# Mutating a minibinder against a Bacteroidaceae polysaccharide deacetylase

Target, a polysaccharide deacetylase from a Bacteroidaceae bacterium: MNPEEKAVYLTFDDGPIPEVTPWVLDVLDHYGIKATFFMVGDNIRKHPKEFEMVKARGHRLGNHTFNHFGGFRHGIRSYMENVEKANVYLQTDLFRPPHGWMKWSQYIVVKRKYRIVMWDLVTRDYSYRLNGRDVLLNVRKYARPGSIITFHDSLRSHDKLLYALPRAIEWLLSQGYEFKVFD

Starting binder, 69 residues: MEVDLDALLAAGRVREIREGGLLLVIVPVDGEPYVMPFSERAEDNREQVEESLEEFLEELREKARERRQ

Backbone model:
């Protein structure tokens, strides 16, 4: 009999961003947890110090394309060139498509080379319609064992993260969850 | 070759296909399908998934309108 593991996977998209990512890392260190960061290659190029901070603190790296390419506007060759350009820095087998959508051709090719990691709990921290309490409530309402929880370490999400991230972590810990990264 | 988002939206065809709860597919009138993989748990969070899709489609319609100006 295999007991069900009570764990969640915190994931962060769109970093590294100097104004946000270091603070996110400090919060994670405070609680002693690791997360997975799906980073944009151009942000790594612009912010190598913050990229090295993520690596040095032992978090899992994921690929989010070099220029945050959605699948709709790009052919398979251009899309894959962008993905691989980011992976020069990231050297990971984890990929999350920006906006979640791909053309069928892109999906088939990406799936052969990468493990595609989506989400099942979007906090909506990017939304101009929500505040930090709304973001926290999304975590509390939908979190369950095995949840892949998506935040964004971006300027757009910064104010909502300041409120929601520490409180979401504390709530999850209070419910007995462990925090894991992908193999 | 670029996907024509306006043509997709004008066709008005959105098909949700769940294969074990793992893949949402949009089938346009012309061109290749678009896919979004889901975790097998997405059904429990269907409201958030549907809201995310609607927000995504609205962003794409807005970008299409901006290009025409």
């Amino acid at each position: 009999m295999n007991p069900e593991e009570k764990a969640v996977y915190l994931t962060f998209d769109d970093g590294p961003i100097p104004e946000v990512t270091p603070w996110v890392l400090d919060v994670l260190d405070h609680y002693g947890i690791k997360a997975t960061f799906f980073m944009v290659g151009d942000n790594i190029r612009k912010h190598p110090k913050e990229f090295e901070m993520v690596k040095a603190r032992g978090h899992r790296l994921g690929n989010h394309t070099f220029n945050h390419f959605g699948g709709f506007r790009h052919g398979i060759r251009s899309y894959m060139e962008n993905v691989e350009k980011a992976n020069v820095y990231l050297q990971t087998d984890l990929f999350r498509p920006p906006h979640g959508w791909m053309k069928w051709s892109q999906y088939i090719v990406v799936k052969r080379k990468y493990r595609i990691v989506m989400w099942d709990l979007v906090t909506r921290d990017y939304s101009y319609r929500l505040n930090g309490r709304d973001v926290l409530l999304n975590v509390r309402k939908y979190a369950r064992p095995g949840s892949i929880i998506t935040f964004h370490d971006s300027l757009r999400s910064h104010d909502k993260l300041l409120y929601a991230l520490p409180r979401a972590i504390e709530w999850l810990l209070s419910q007995g969850y462990e925090f894991k990264v992908f193999d | 070759m670029e996907v024509d988002l306006d043509a997709l939206l004008a066709a008005g065809r959105v098909r949700e296909i769940r294969e074990g709860g793992l893949l949402l597919v949009i089938v346009p009138v012309d061109g290749e399908p678009y896919v979004m993989p889901f975790s097998e748990r997405a059904e429990d969070n269907r409201e958030q998934v549907e809201e995310s899709l609607e927000e995504f489609l609205e962003e794409l319609r807005e970008k299409a309108r901006e290009r025409r100006q």

In the starting complex, the binder's third strand paired with the target's backbone at M102 and W104, amid the target's W101, Y107 and M118. The binder's second and third helices reached a more polar stretch of the target around D120, R124 and R144, with the third continuing toward F72. All structures here are models, and every effect on binding was computed from the modelled interface rather than measured. Each design was made from, and compared with, the incumbent, the best design up to that point.

## 1. E2Y+R41D

This design was predicted to bind more weakly and was dropped. The binder's E2, in a loop, had no stable contact, whereas its R41, in the second helix, formed a salt bridge with the target's D120 and hydrogen bonds around R144 and P145. The mutant could not be placed reliably. An aspartate facing D120 may have been repelled, but the two mutations were not separated.

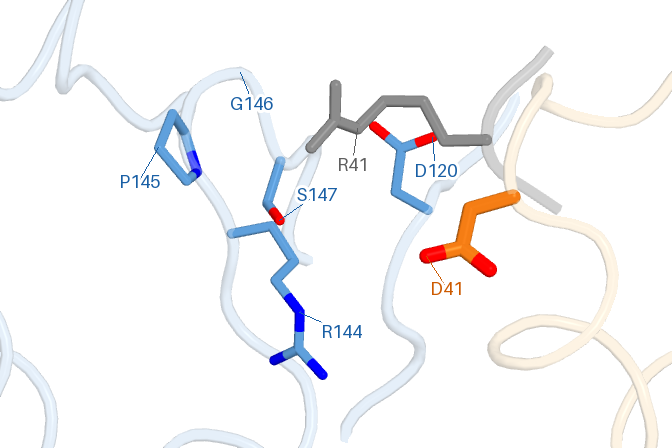
R41D near the target's D120, R144 and P145, with the old side chain gray, the new one orange and target residues blue. The close-ups each come from a single predicted structure, whose polar contacts are dashed; a bond that most other predictions lack is treated as absent in the text.

## 2. E2N

Computed binding was essentially unchanged, and the starting design remained the incumbent. Neither glutamate nor asparagine at this loop position held a contact with the target, so removing the charge probably mattered little.

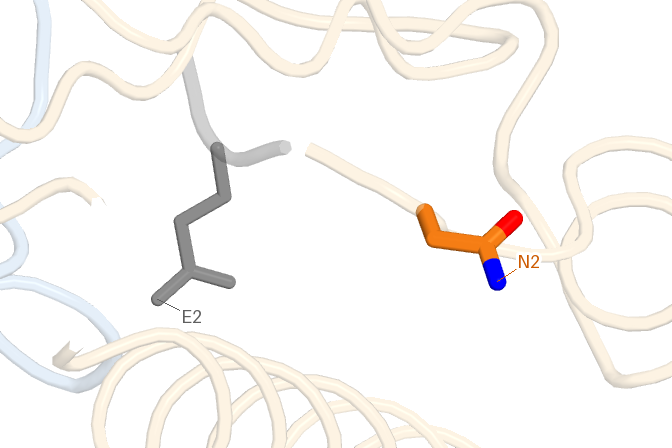
E2N, with the old binder laid onto the new pose and no target residue close enough to draw.

## 3. Y34W+P37D

Predicted affinity stayed about level, so neither mutation was kept. Both sat in the binder's third strand. Tryptophan preserved the tyrosine's packing on the target's F72, W101 and K103 and added G71 and M102. Aspartate gave up the proline's packing on the target's M102 and M118, but hydrogen-bonded to Y107 and formed a salt bridge with K111. Elsewhere, the binder's R41 and D44 lost their salt bridges, so gains and losses may have cancelled.

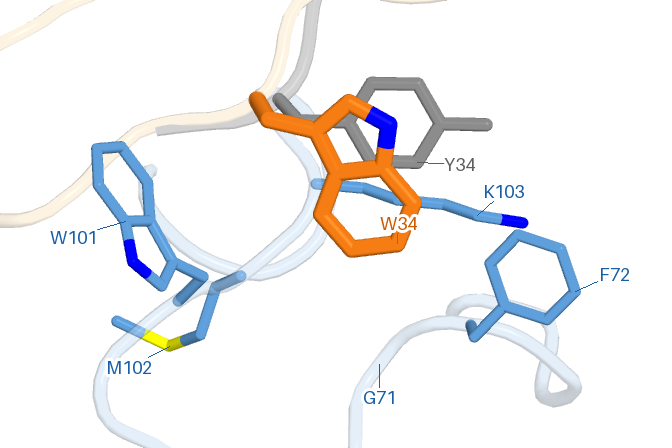
Y34W among the target's G71, F72, W101, M102 and K103.

## 4. V35T

The mutant was predicted to bind worse and was set aside. The binder's V35, in the middle of the third strand, paired with the backbone of the target's M102 and packed against M102, W104 and Y107. With threonine, no dependable complex emerged. Threonine has nearly valine's shape, so the likely cost was burying a hydroxyl among hydrophobic side chains.

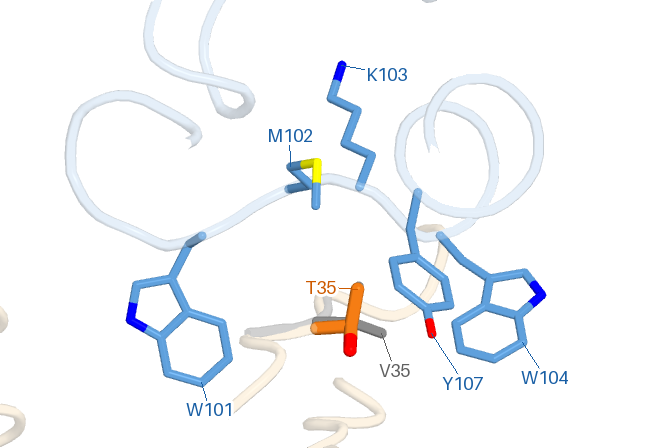
V35T beside the target's M102, W104 and Y107.

## 5. E55T

Predicted affinity hardly moved, and the incumbent stayed. From the binder's third helix, E55 had made a salt bridge with the target's R124 and a hydrogen bond to Y126. The shorter threonine kept no lasting contact. Those polar interactions were apparently dispensable, perhaps because water competes well for such partners.

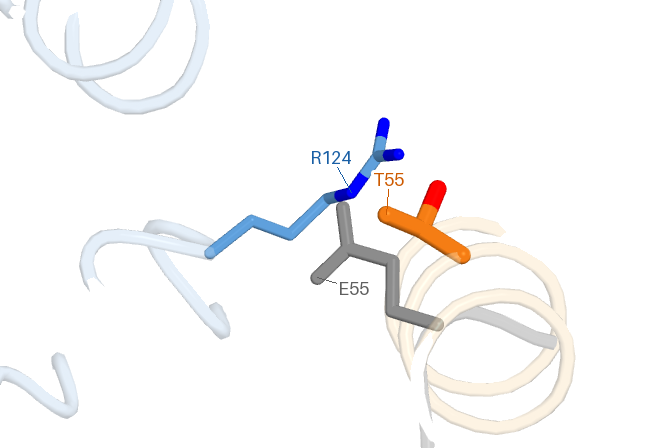
E55T near the target's R124, with the old binder laid onto the new pose.

## 6. E55Y

This design was predicted to bind about as well as the incumbent and did not replace it. The pose shifted, and the tyrosine lay against the target's F72 and H99 instead of R124 and Y126. Those rings are reasonable neighbours for an aromatic side chain, but the exchange brought no net gain.

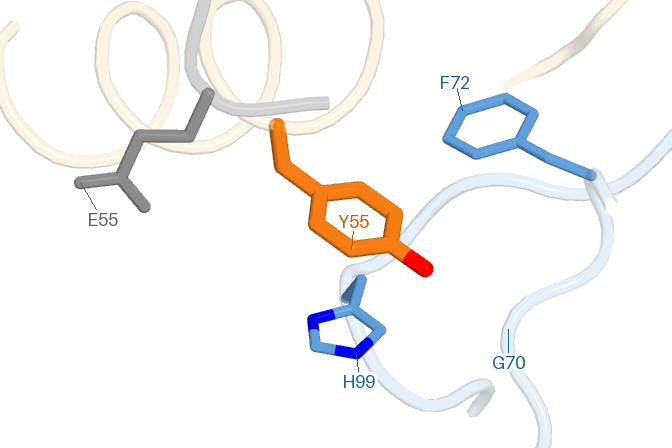
E55Y near the target's G70, F72 and H99, with the old binder laid onto the new pose.

## 7. R41L+L60E

Computed binding held roughly steady, and the pair was not carried forward. Leucine at binder position 41 only grazed the target's D120 and S147, abandoning the arginine's salt bridge and hydrogen bonds. In the third helix, glutamate lost L60's packing on the target's F72. The arginine thus seemed unnecessary, suggesting that design 1 suffered from what it introduced rather than from losing R41.

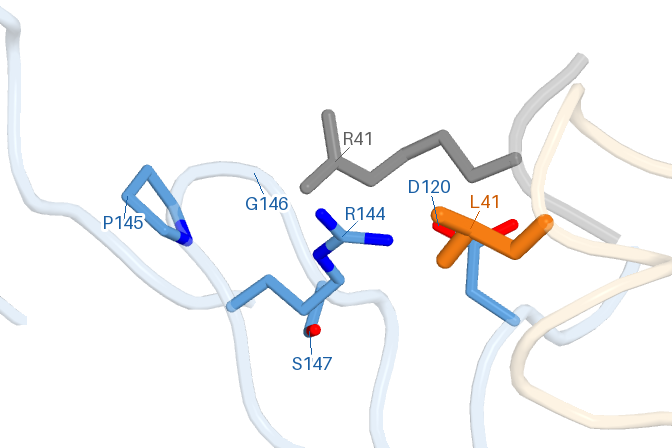
R41L beside the target's D120, R144 and S147.

## 8. V35D

Predicted affinity decreased sharply, and valine was retained. No reliable pose was found with aspartate in this strand position. A carboxylate is harder to strip of water than a hydroxyl, and aspartate also suits strands poorly. Together with the milder loss for threonine, this suggested that the patch formed by the target's M102, W104 and Y107 needs a nonpolar partner.

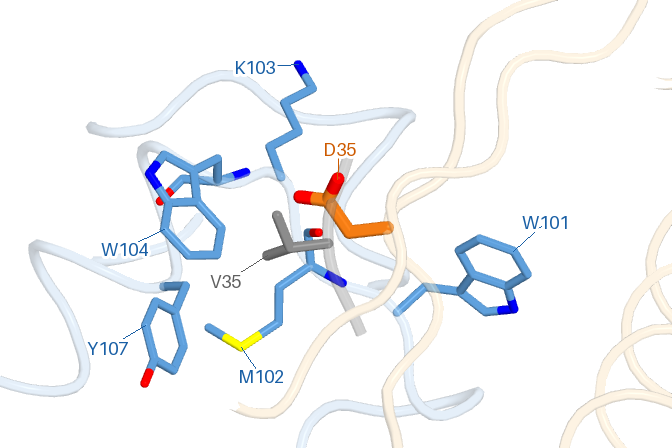
V35D beside the target's M102, W104 and Y107.

## 9. L60E

On its own, this mutation left computed binding about where it was, and it was not adopted. The binder's glutamate traded leucine's packing on the target's F72 for a salt bridge with R73. That bridge was absent in design 7, which fared similarly, so neither interaction looked decisive.

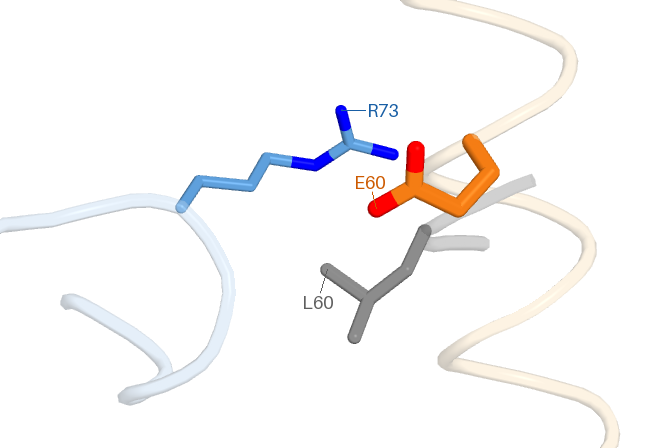
L60E near the target's R73, with the old binder laid onto the new pose.

## 10. E47D+L60F

There was no clear change in predicted affinity, so the incumbent stood. Both mutations lay in the binder's third helix. E47 had no persistent contact, and aspartate merely brushed the target's Y142. Phenylalanine, though larger than L60, made only glancing contact with the target's F72, so the added ring offered little.

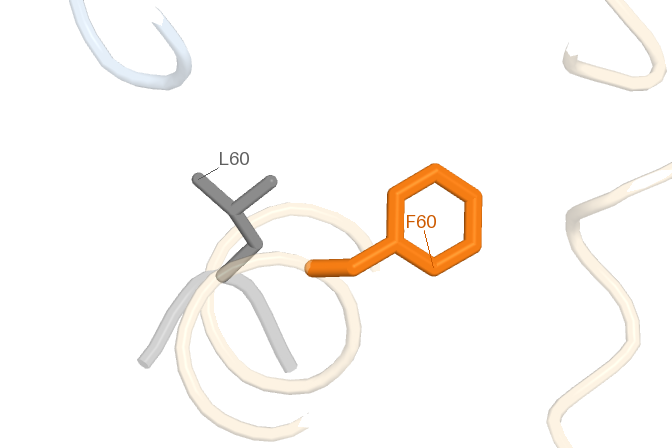
L60F, with the old binder laid onto the new pose and no target residue within drawing range.

## 11. G20D

The mutant was predicted to bind more tightly and became the incumbent. Neither glycine nor aspartate in this binder loop held a contact with the target, but the pose moved. The binder's D44, N45 and E47 gained packing on the target's Y142, W119 and R124, respectively, while some other contacts lapsed. Replacing a flexible glycine may have altered the loop, but the contacts did not explain the gain.

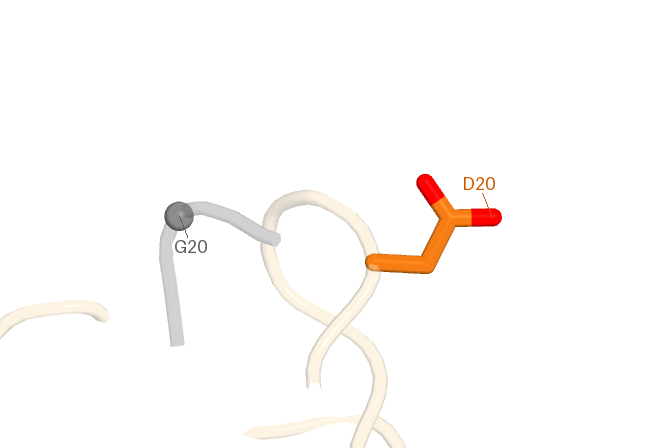
G20D, with the old binder laid onto the new pose and no target residue near enough to show.

## 12. L24M+E32K

Computed binding went down steeply, and both mutations were discarded. In the binder's second strand, L24 had packed on the target's W101. In the third, E32 had rested against the target's K103 and hydrogen-bonded to W104 and S105. The mutant gave no trustworthy pose. A lysine beside K103 could have been repelled, although the more flexible methionine may also have contributed.

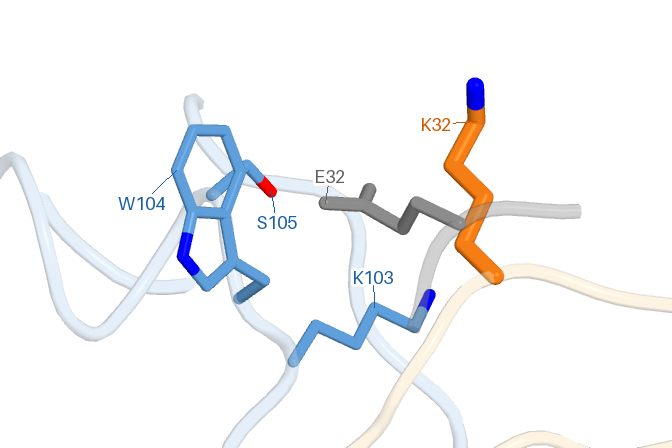
E32K beside the target's K103, W104 and S105.

## 13. E59K

The design was predicted to bind much as before and was not kept. In the incumbent, E59 of the binder's third helix packed on the target's F72 and formed a salt bridge with R73. Lysine made no sustained contact, and the pose shifted, with the binder's V3 now touching F72. That rearrangement may have absorbed the charge reversal.

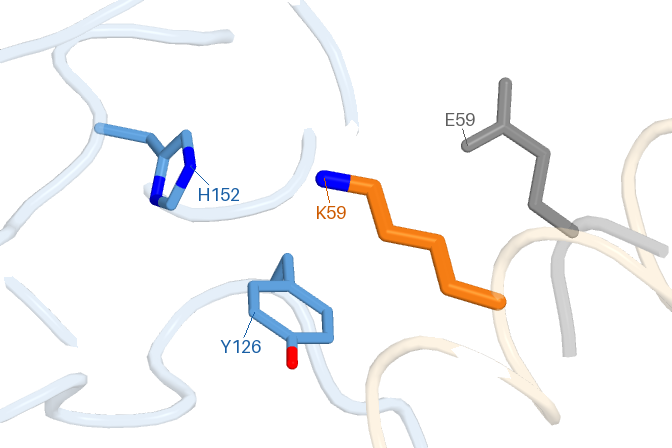
E59K near the target's Y126 and H152, with the old binder laid onto the new pose.

## 14. E47V

Predicted affinity was about the same, leaving the G20D design as the incumbent. The binder's E47 had acquired a salt bridge with the target's R124, which the short, uncharged valine hardly reached. Once again, an ion pair from the third helix appeared to contribute little.

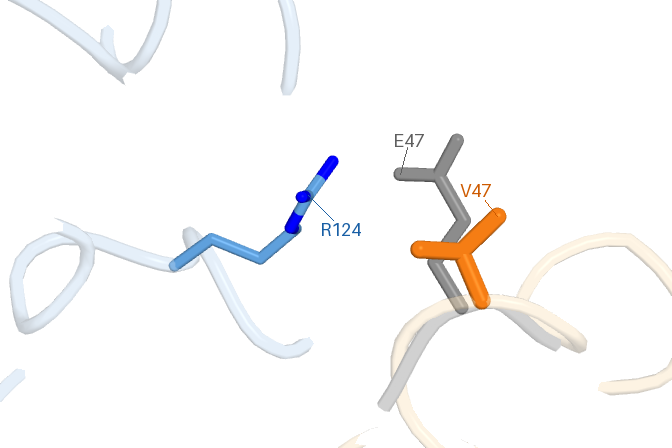
E47V near the target's R124.

## 15. P37L

This mutant was predicted to bind far more tightly and took over as the incumbent. Proline in the binder's third strand had packed on the target's M102, Y107 and M118, but it has no backbone NH to donate. Leucine kept that packing, added W101 and I116, and made a backbone hydrogen bond with the target's G100, extending the strand pairing.

The pose shifted too. The binder's L22 settled on the target's I116 and M118 and its E19 formed a salt bridge with K111, while its L24 and I26 left W101. Aspartate had also restored the NH in design 3, alongside Y34W, without pairing with G100 or raising predicted affinity. The benefit therefore probably came from backbone pairing and hydrophobic fit together.

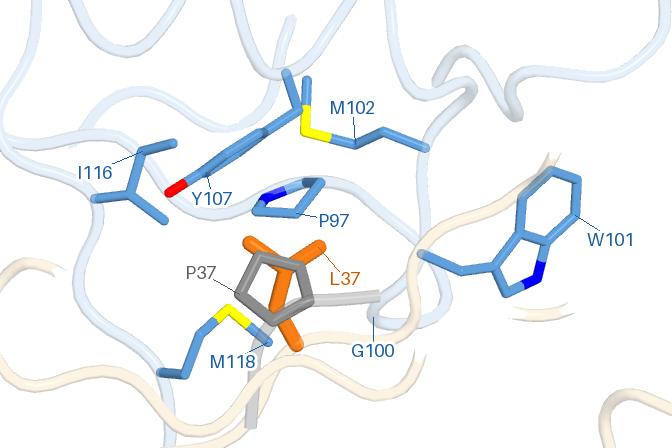
P37L among the target's G100, M102, Y107, I116 and M118.

## 16. P33D+S39D

Predicted affinity increased, and both mutations joined the incumbent. They lay toward opposite ends of the binder's third strand and preserved its backbone hydrogen bonds, from position 33 to the target's W104 and from 39 to W119. The binder's D39 still packed on W119 and now also on the target's I148, despite sitting near the like-charged D120. Elsewhere, the binder's L24 gained the target's W104, and its E32 let go of S105. Removing the proline or adding packing may have helped, but neither mutation was tested alone.

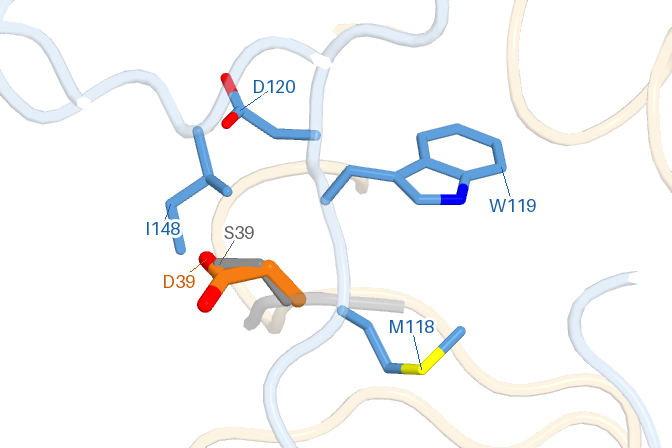
S39D beside the target's W119, D120 and I148.

## 17. F38A

The mutant was predicted to bind much worse and was rejected. The binder's F38, between the backbone-paired positions 37 and 39, had packed on the target's W119. With alanine, no convincing complex was modelled. Removing the ring probably left a gap against the tryptophan, and may also have loosened the binder's own fold.

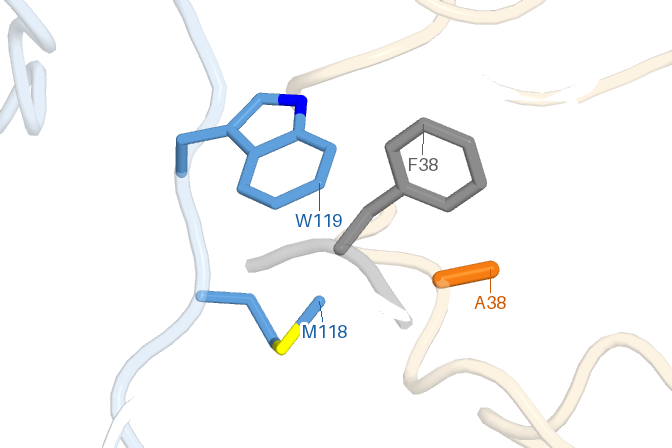
F38A beside the target's M118 and W119.

## What the target wants from a binder

The best design overall was design 16, which carried G20D+P33D+P37L+S39D and was predicted to bind far better than the start, with a confidently modelled interface.

Final binder: MEVDLDALLAAGRVREIREDGLLLVIVPVDGEDYVMLFDERAEDNREQVEESLEEFLEELREKARERRQ

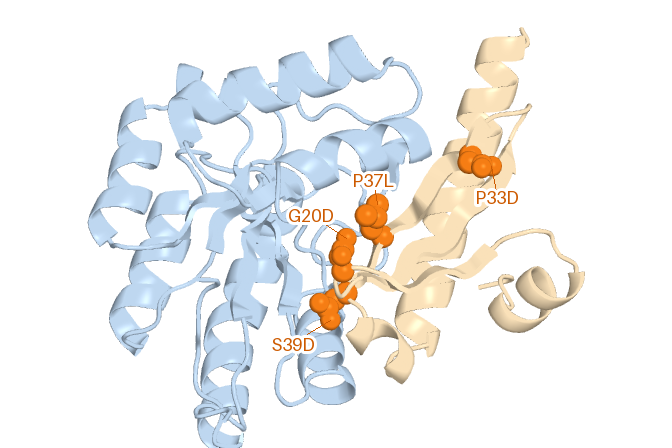
The whole final complex, with the target pale blue, the binder pale orange and side chains that differ from the start as orange spheres.

The predictions favored a binder strand whose positions 33, 35, 37 and 39 paired with the backbone of the target's W104, M102, G100 and W119. Hydrophobic side chains along it mattered most: valine at 35 against the target's M102, W104 and Y107, leucine at 37 reaching I116 and M118, and phenylalanine at 38 on W119. They disfavored a polar or charged residue at 35, proline at 37 and trimming 38 to alanine.

Aspartate was favored at binder position 20, for unclear reasons, and at 33 and 39 as a pair. Lysine at 32, beside the target's K103, and aspartate at 41, beside its D120, deserve caution, though each was seen only with a second mutation. The binder's helical positions 47, 55, 59 and 60 tolerated the substitutions tried, and their salt bridges counted for little in predicted affinity compared with the paired, hydrophobic strand.